# Shaping a nanobody against a Virgibacillus exonuclease domain-containing protein

Our target is an exonuclease domain-containing protein from Virgibacillus, possibly just one domain of it. The site combines a strand with a neighbouring stretch of short helices and loops.

The target sequence: MFVSIDFETANEKRSSPCAVGIVIANETDIIDEYYSLIHPLAEFRSMNINIHGITPKQVEDAPTFAELWPKLYQYLSRM

The starting nanobody: EVQLVESGGGLVQAGGSLRLSCAASGFSISNYHSTWYRQAPGKEREWVAAITYRGDPEYADSVKGRFTISRDNSKNTVYLQMNSLKPEDTAVYYCNVRSVRLRRLNDIYWGQGTQVTVSS

Structure prediction before any mutation:
Amino acid sequence: MFVSIDFETANEKRSSPCAVGIVIANETDIIDEYYSLIHPLAEFRSMNINIHGITPKQVEDAPTFAELWPKLYQYLSRM
Amino acid sequence: EVQLVESGGGLVQAGGSLRLSCAASGFSISNYHSTWYRQAPGKEREWVAAITYRGDPEYADSVKGRFTISRDNSKNTVYLQMNSLKPEDTAVYYCNVRSVRLRRLNDIYWGQGTQVTVSS
């Protein structure tokens, strides 16, 4: 069993997450997955939008990372 | 079956207009954000215009004032009105839609693209 966690970022800084995906899997099956947009509290660069397509207005109502952390912790703690 | 299909591309003279459509089937776009991209030969893909699930538009600087993105949830379609076209707008145009909330699988759907060619 393993966990894969991927973030998209609004700009070049690792403190600017704007989306998260979590996949929990074993060797043959995906057991669970979770996806959420994140309000990065940071400016977006066009280069980042080119890669993932997430724009400032799309995350306007999304939770911040701090607000999302309890839910992420639940996923990670099931390991 | 889930699909996004772009249409409305073609050949147009500089200064002309085209309207692109991104039609969804197999799901409702009402809870999705949508983004139009373009990619010219030998260049990296770039975003062009985006619209939130509530209908709030955003534009890249290169197209501001010339392009208008809109959506019609009753037709399950996102539109890109392109005016005052320039040769540098020549590209394959792609749309995607992104879910505003988590689902079990990825809620990001991509179309196959539509060619826009602007001749001088």

Every structure and outcome here is computed, so a ranking describes a predicted interface that no experiment has tested. Numbering runs sequentially along each chain rather than by an antibody scheme. Target residues are always marked as such, and all others belong to the binder.

At the start, the nanobody's framework and its first two binding loops, CDR1 and CDR2, meet the region around target Gly53, Thr55 and Gln58. CDR3 reaches the strand carrying target Glu33 and Tyr35. Each candidate is built on the best design so far, the baseline, and compared with it.

## Ser34→Ala + Glu58→Asp + Leu102→Arg

Ser34 in CDR1 grazes target Gln58, and Leu102 in CDR3 rests on target Tyr35. Glu58 in CDR2 lies against target Lys57, hydrogen-bonding to its backbone and to target Thr55.

The candidate ranks lower, with no reliable pose. Aspartate keeps glutamate's charge but may be too short for those bonds, although any of the three mutations could be responsible.

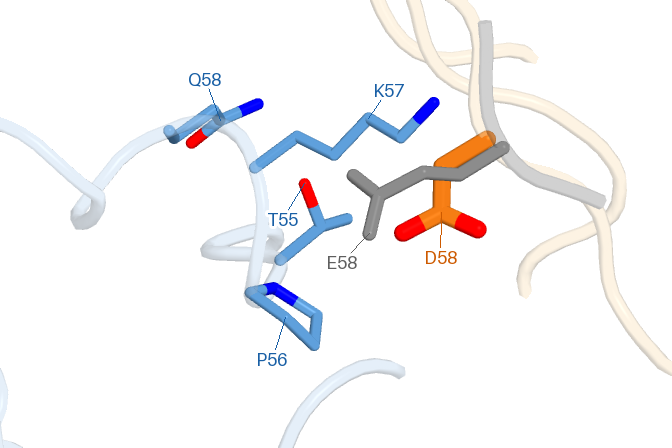
Glu58→Asp beside target Thr55, Pro56, Lys57 and Gln58, with the old side chain gray, the new one orange and the target blue. Each close-up shows one of several predicted models, with close polar atoms joined by dashes; the text counts only contacts that most of the models share.

## Ser34→Pro + Arg98→Trp + Leu102→Val

Alongside Ser34 and Leu102, we now change Arg98 in CDR3. It lies against target Ile54 and hydrogen-bonds to target Tyr35 and the target His52 backbone.

This ranks far lower and cannot be placed with confidence. Tryptophan probably cannot reproduce arginine's bonding, and proline may distort the binder's backbone.

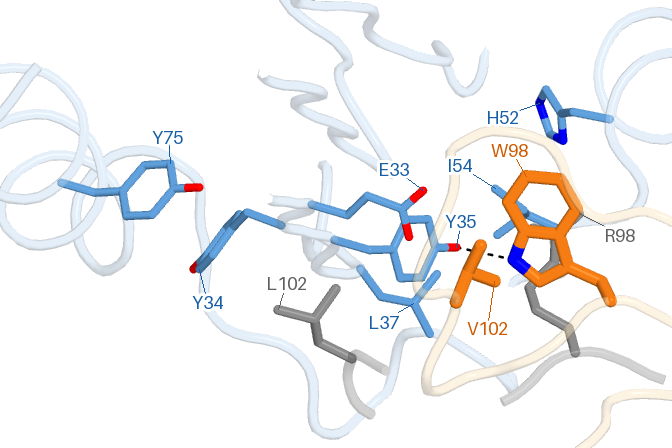
Arg98→Trp + Leu102→Val among target residues including Tyr35, His52 and Ile54.

## Glu58→Asp + Arg104→Tyr

Glu58 holds target Thr55 and Lys57, whereas Arg104 in CDR3 only brushes target Glu33.

The pair ranks lower, and its pose is uncertain. Suspicion again falls on the shortened acid, though the tyrosine may contribute.

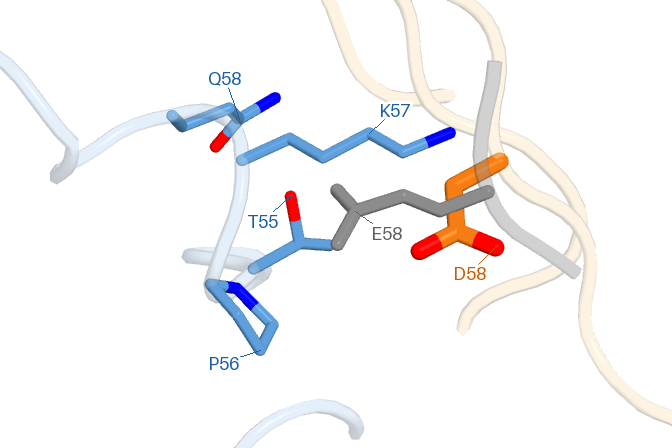
Glu58→Asp near target Thr55 through Gln58.

## Glu58→Asp + Leu105→Thr + Ile108→Leu

The same Glu58 mutation comes with different CDR3 partners. Leu105 bonds through its backbone to target Glu33, and Ile108 just reaches target Tyr35.

Again we get a lower rank and no dependable pose. Three setbacks now share Asp58, suggesting that reach matters here, although it is never tested alone.

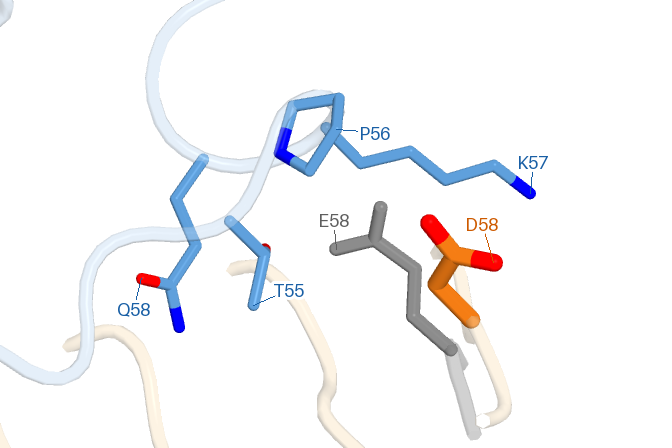
Glu58→Asp with target Thr55, Pro56, Lys57 and Gln58.

## Arg103→Gln + Arg104→Ser + Leu105→Arg

These CDR3 neighbours all sit by target Glu33. The arginines skim it, while Leu105 offers a backbone hydrogen bond.

This candidate ranks higher and becomes the baseline. Arg105 lies against target Glu33 and forms a salt bridge with it, while Gln103 and Ser104 lightly touch the strand. Framework Trp47 loses its packing against target Ser46. One well-placed positive charge seems more useful than two that are merely nearby.

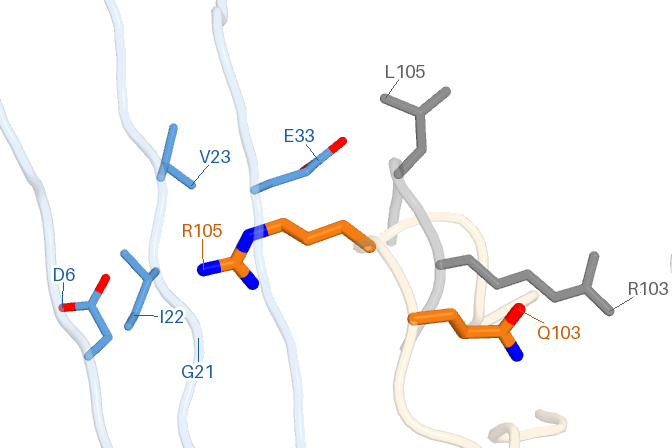
Leu105→Arg + Arg103→Gln with target Asp6, Gly21, Ile22, Val23 and Glu33.

## Ser34→Phe + Tyr53→Glu + Arg54→Lys

In this baseline, the Ser34 backbone bonds to target Gln58. In CDR2, Tyr53 grazes target Asp61, and Arg54 forms a salt bridge with it.

The result ranks lower. Lys54 keeps the bridge, and framework Tyr37 gains a bond to the target Ile49 backbone, but Phe34 loses its bond and Glu53 finds no lasting contact. That lost bond, or an acid placed near target Asp61, may explain the drop.

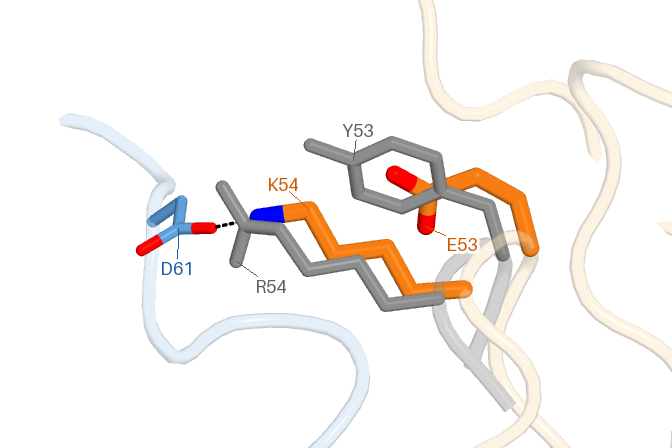
Arg54→Lys + Tyr53→Glu near target Asp61.

## Ala50→Gly + Thr52→Ser

In CDR2, Ala50 sits against target Thr55, and Thr52 against target Lys57 and Gln58. Each mutation removes a methyl group.

The candidate lands far lower. Both positions lose their packing, and hydrogen bonds from Ser34, Thr35 and framework Arg45 disappear. Tyr53 and Asp56 gain contacts, but Asp56 also approaches the like-charged target Glu60. Those methyl groups plausibly help seat the whole face.

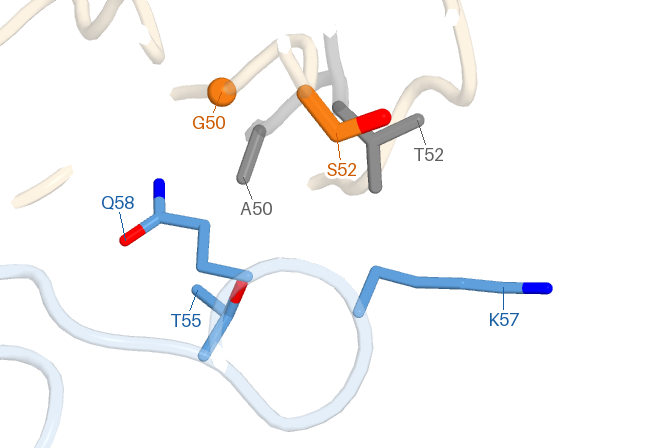
Thr52→Ser + Ala50→Gly beside target Thr55, Lys57 and Gln58.

## Glu58→Asn + Leu102→Lys + Gln103→Tyr

Glu58 bonds to target Thr55 and Lys57, Leu102 now rests on target Ser36, and Gln103 brushes target Tyr34 and Tyr35.

Together the mutations rank far lower, leaving no trustworthy pose. Asparagine, like aspartate, is shorter than glutamate, which fits our idea about reach without isolating it.

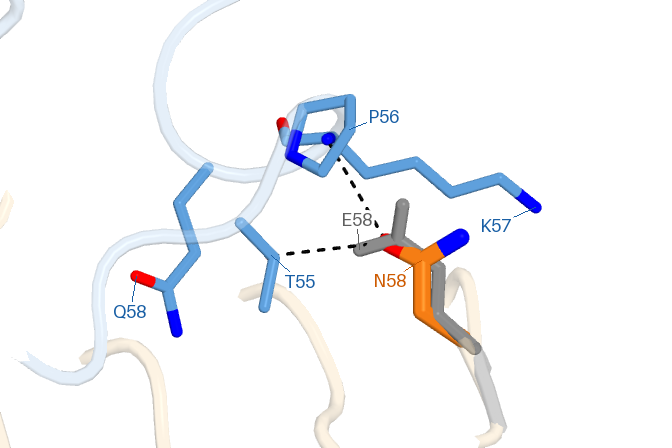
Glu58→Asn alongside target Thr55 through Gln58.

## Arg54→Gly + Arg98→Asn + Leu102→His

Arg54 pairs with target Asp61, and Leu102 meets target Ser36. Arg98 lies across target Leu37 and Ile54 and bonds to the target His52 backbone.

This too ranks far lower, with its placement unresolved. Removing both arginines probably sacrifices long polar contacts that glycine and asparagine cannot supply.

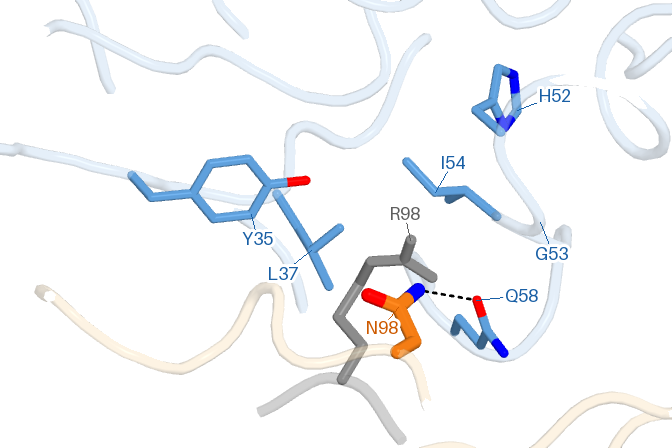
Arg98→Asn among target Tyr35, Leu37, His52, Gly53, Ile54 and Gln58.

## His33→Gln + Ala50→His + Thr52→Asp

His33 in CDR1 leans on target Gln58 and bonds to its backbone. Ala50 and Thr52 cover target Thr55, Lys57 and Gln58.

The ranking is far lower, and no clear pose emerges. Histidine may crowd alanine's space, while aspartate would put a charge where threonine packs.

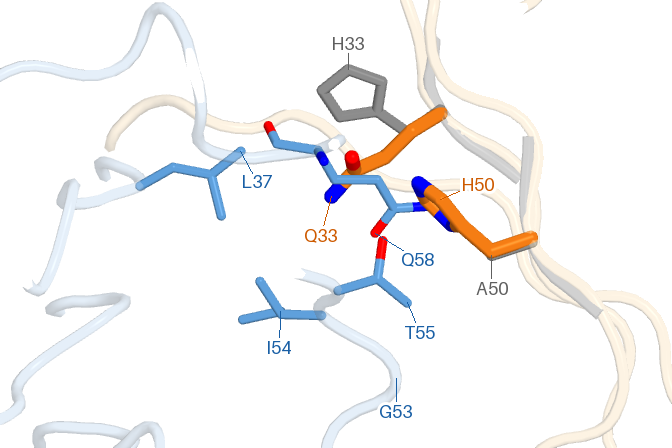
Ala50→His + His33→Gln laid onto the baseline pose, with target Leu37, Gly53, Ile54, Thr55 and Gln58.

## Ala50→Tyr + Asp107→Met

Ala50 touches target Thr55, while Asp107 in CDR3 has no regular partner on the target.

This pair ranks far lower, without a credible pose. Glycine, histidine and tyrosine at binder position 50 have all accompanied large drops, so alanine may be about the size that fits.

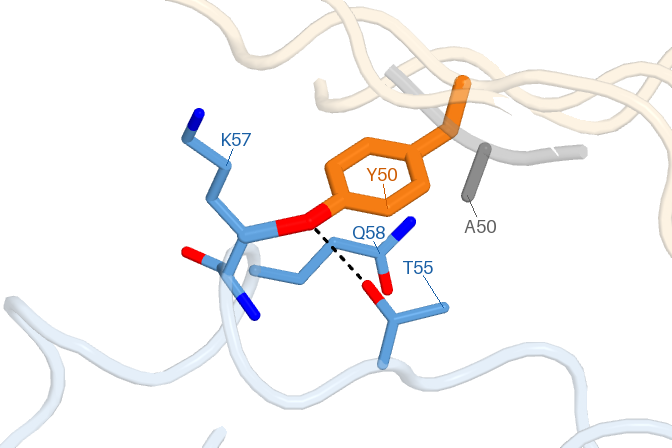
Ala50→Tyr beside target Thr55, Lys57 and Gln58.

## Ser34→Ala + Ser104→Tyr

Ser34 makes its backbone bond to target Gln58, and Ser104 skims target Glu33 and Tyr35.

The candidate comes out lower. Tyr104 gains backbone-to-backbone bonds with target Glu33 and Tyr34, but Ala34 loses its bond and Ala50 its packing against target Thr55. The gain along the strand apparently fails to offset those losses.

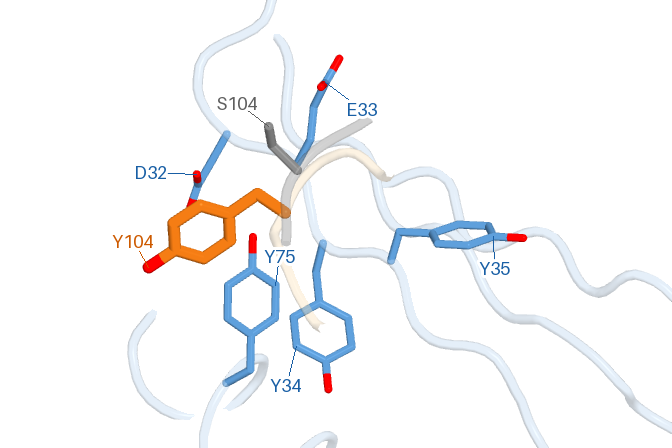
Ser104→Tyr with target Asp32 through Tyr35 and Tyr75.

## Asn96→Asp + Leu102→Arg

Asn96, at the base of CDR3, makes no persistent target contact. Leu102 rests on target Ser36.

This candidate ranks far higher, and both mutations pass into the baseline. Arg102 bonds through its backbone to target Tyr34 and Ser36 and lies against target Pro63. Asp96 only grazes target His52, but Arg98 gains packing against target Gly53 and bonds to that residue's backbone and to target Gln58.

Perhaps Asp96 helps orient Arg98 while Arg102 secures the loop. We cannot divide the credit, and Arg102 also appeared, in different company, in our lower-ranking first candidate.

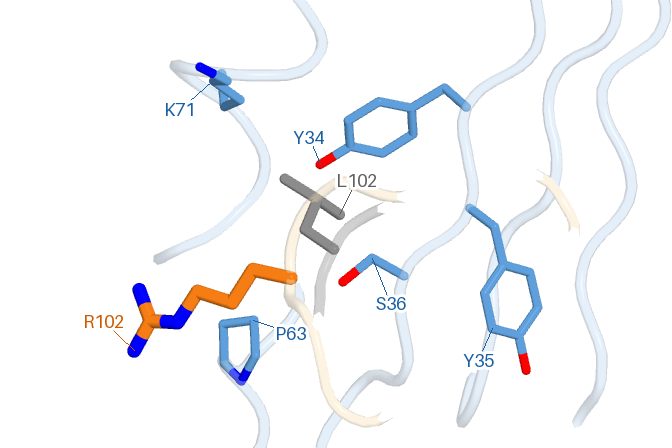
Leu102→Arg with target Tyr34, Tyr35, Ser36, Pro63 and Lys71.

## Ile51→Leu + Pro57→Lys + Ile108→Arg

In CDR2, Ile51 brushes target Gln58, and the Pro57 backbone bonds to target Lys57. Ile108 now sits against target Tyr35.

The trio ranks far lower. Arg108 engages target His52 instead, bonding to its backbone, while Arg98 loses its newly gained contacts. The binder's new Lys57 loses the backbone bond, and Asp56 nears target Glu60. Competition between the arginines is one possible cause.

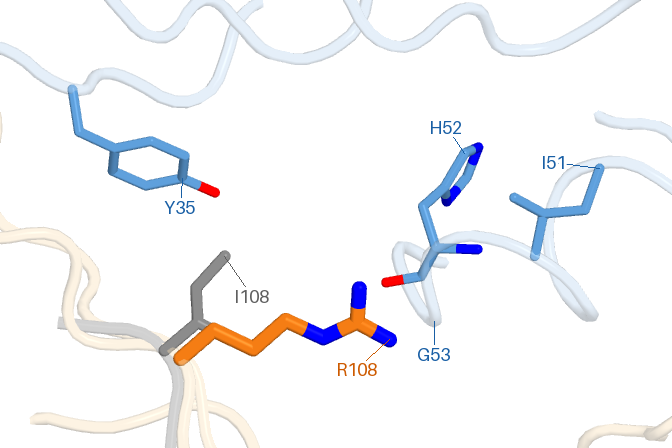
Ile108→Arg near target Tyr35, Ile51, His52 and Gly53.

## His33→Pro + Ser34→Glu + Asp56→Tyr

His33 and Ser34 both hydrogen-bond with target Gln58, while Asp56 in CDR2 just reaches target Lys57.

We end up far lower, with no settled pose. Proline lacks histidine's bonding groups and restricts the backbone, so it may unsettle CDR1, as might the neighbouring new charge.

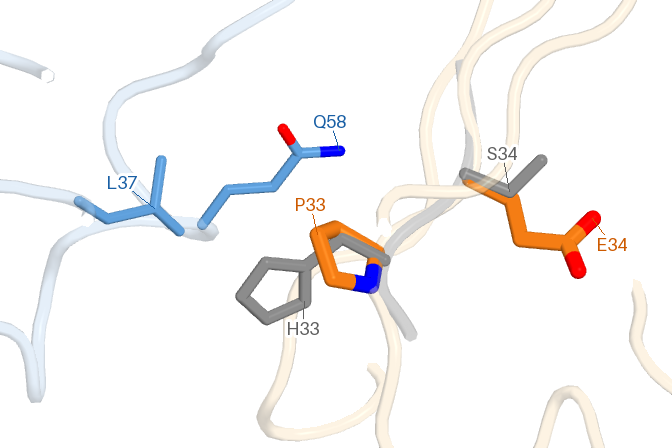
His33→Pro + Ser34→Glu laid onto the baseline pose, with target Leu37 and Gln58.

## Arg98→Leu + Arg102→Val + Ile108→Met

Arg98 spans target Leu37, His52, Gly53, Ile54 and Gln58. Arg102 holds the target strand and Pro63, and Ile108 meets target Tyr35.

This combination ranks far lower. Leu98 keeps only the packing against target Ile54, Val102 touches target Tyr34 and Ser36 without hydrogen bonds, and Met108 has no stable contact. Hydrophobic packing seems a poor substitute for the polar network.

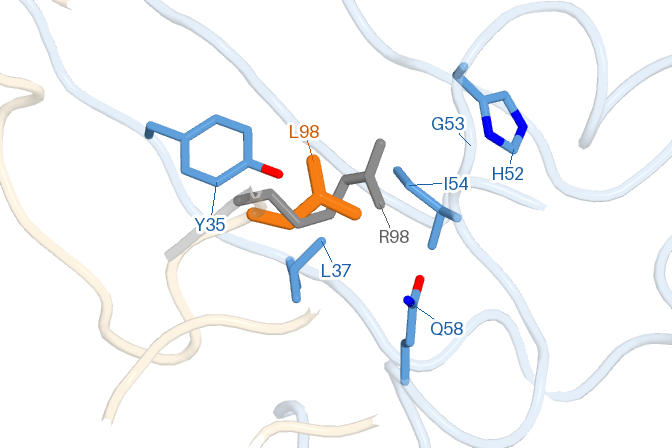
Arg98→Leu among target Tyr35, Leu37, His52, Gly53, Ile54 and Gln58.

## Pro57→Glu + Ser99→Asp

Pro57 offers its backbone to target Lys57, and Ser99 in CDR3 lightly touches target Tyr35 and Leu37.

The pair ranks lower. Glu57 merely grazes the target lysine despite their opposite charges, Asp99 makes no lasting contact, and Arg98 loses its packing against target Leu37. Both replacements of Pro57 lose the backbone bond, suggesting that proline's rigidity positions it.

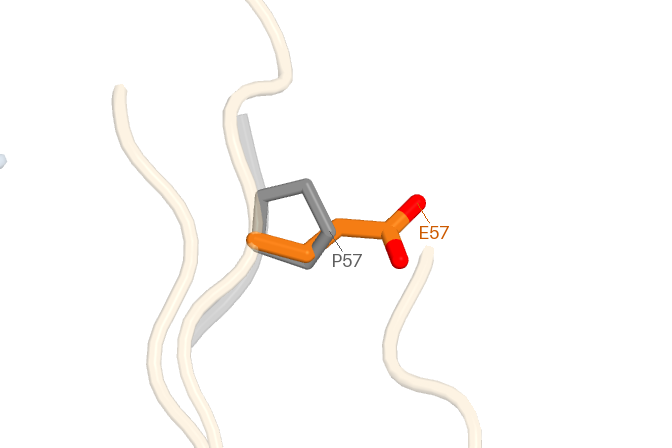
Pro57→Glu, with no target residue close enough to be drawn.

## Thr35→Ser + Arg98→Gly + Asn106→Gln

Thr35 in CDR1 and Arg98 both press against target Gly53, bonding to its backbone and to target Gln58. In CDR3, the Asn106 backbone bonds to target Glu33.

The candidate ranks far lower and has no reliable placement. Losing the Arg98 side chain is the likeliest cause, since every replacement there accompanies a large drop, though always alongside other mutations.

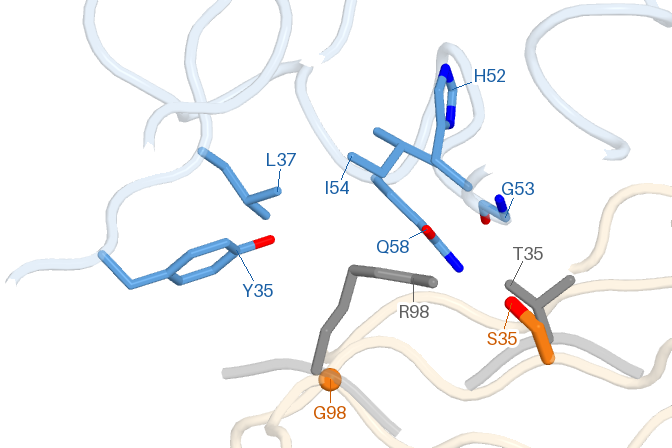
Arg98→Gly + Thr35→Ser laid onto the baseline pose, with target residues including His52, Gly53, Ile54 and Gln58.

## What this target asks of a binder

The best design carries Asn96→Asp + Leu102→Arg + Arg103→Gln + Arg104→Ser + Leu105→Arg. It ranks far higher than the start, and its interface is predicted with moderate confidence.

Its sequence: EVQLVESGGGLVQAGGSLRLSCAASGFSISNYHSTWYRQAPGKEREWVAAITYRGDPEYADSVKGRFTISRDNSKNTVYLQMNSLKPEDTAVYYCDVRSVRRQSRNDIYWGQGTQVTVSS

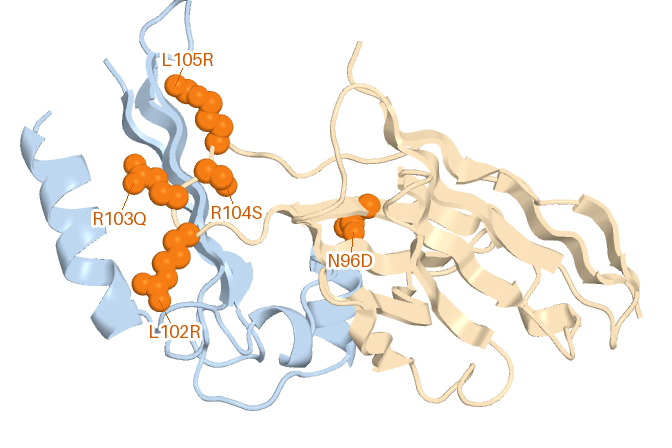
The final complex, with the target pale blue, the binder pale orange and side chains that differ from the start as orange spheres.

The predictions favor a binder that surrounds target His52 through Gln58 with hydrogen bonds, many to the target's backbone. That calls for long polar side chains at Arg98 and Glu58, supported by His33, Ser34 and Thr35, with small packing residues at Ala50 and Thr52 and a rigid Pro57. Framework Tyr37, Arg45 and Trp47 extend this face toward target Ile49 and Asn50.

Along the target strand, they favor backbone bonds from Arg102, Ser104 and Asn106, with Gln103 against target Tyr34 and hydrophobic Ile108 against target Tyr35. Arg105 supplies a positive charge at the strand's acidic end, pairing with target Asp32 in the final model. Arg102 is favored in combination with Asp96.

Because the mutations come in groups, the cautions remain inferences. The predictions argue against replacing Arg98, shortening Glu58, shrinking or enlarging Ala50, and disturbing the backbone contacts of Ser34 and Pro57.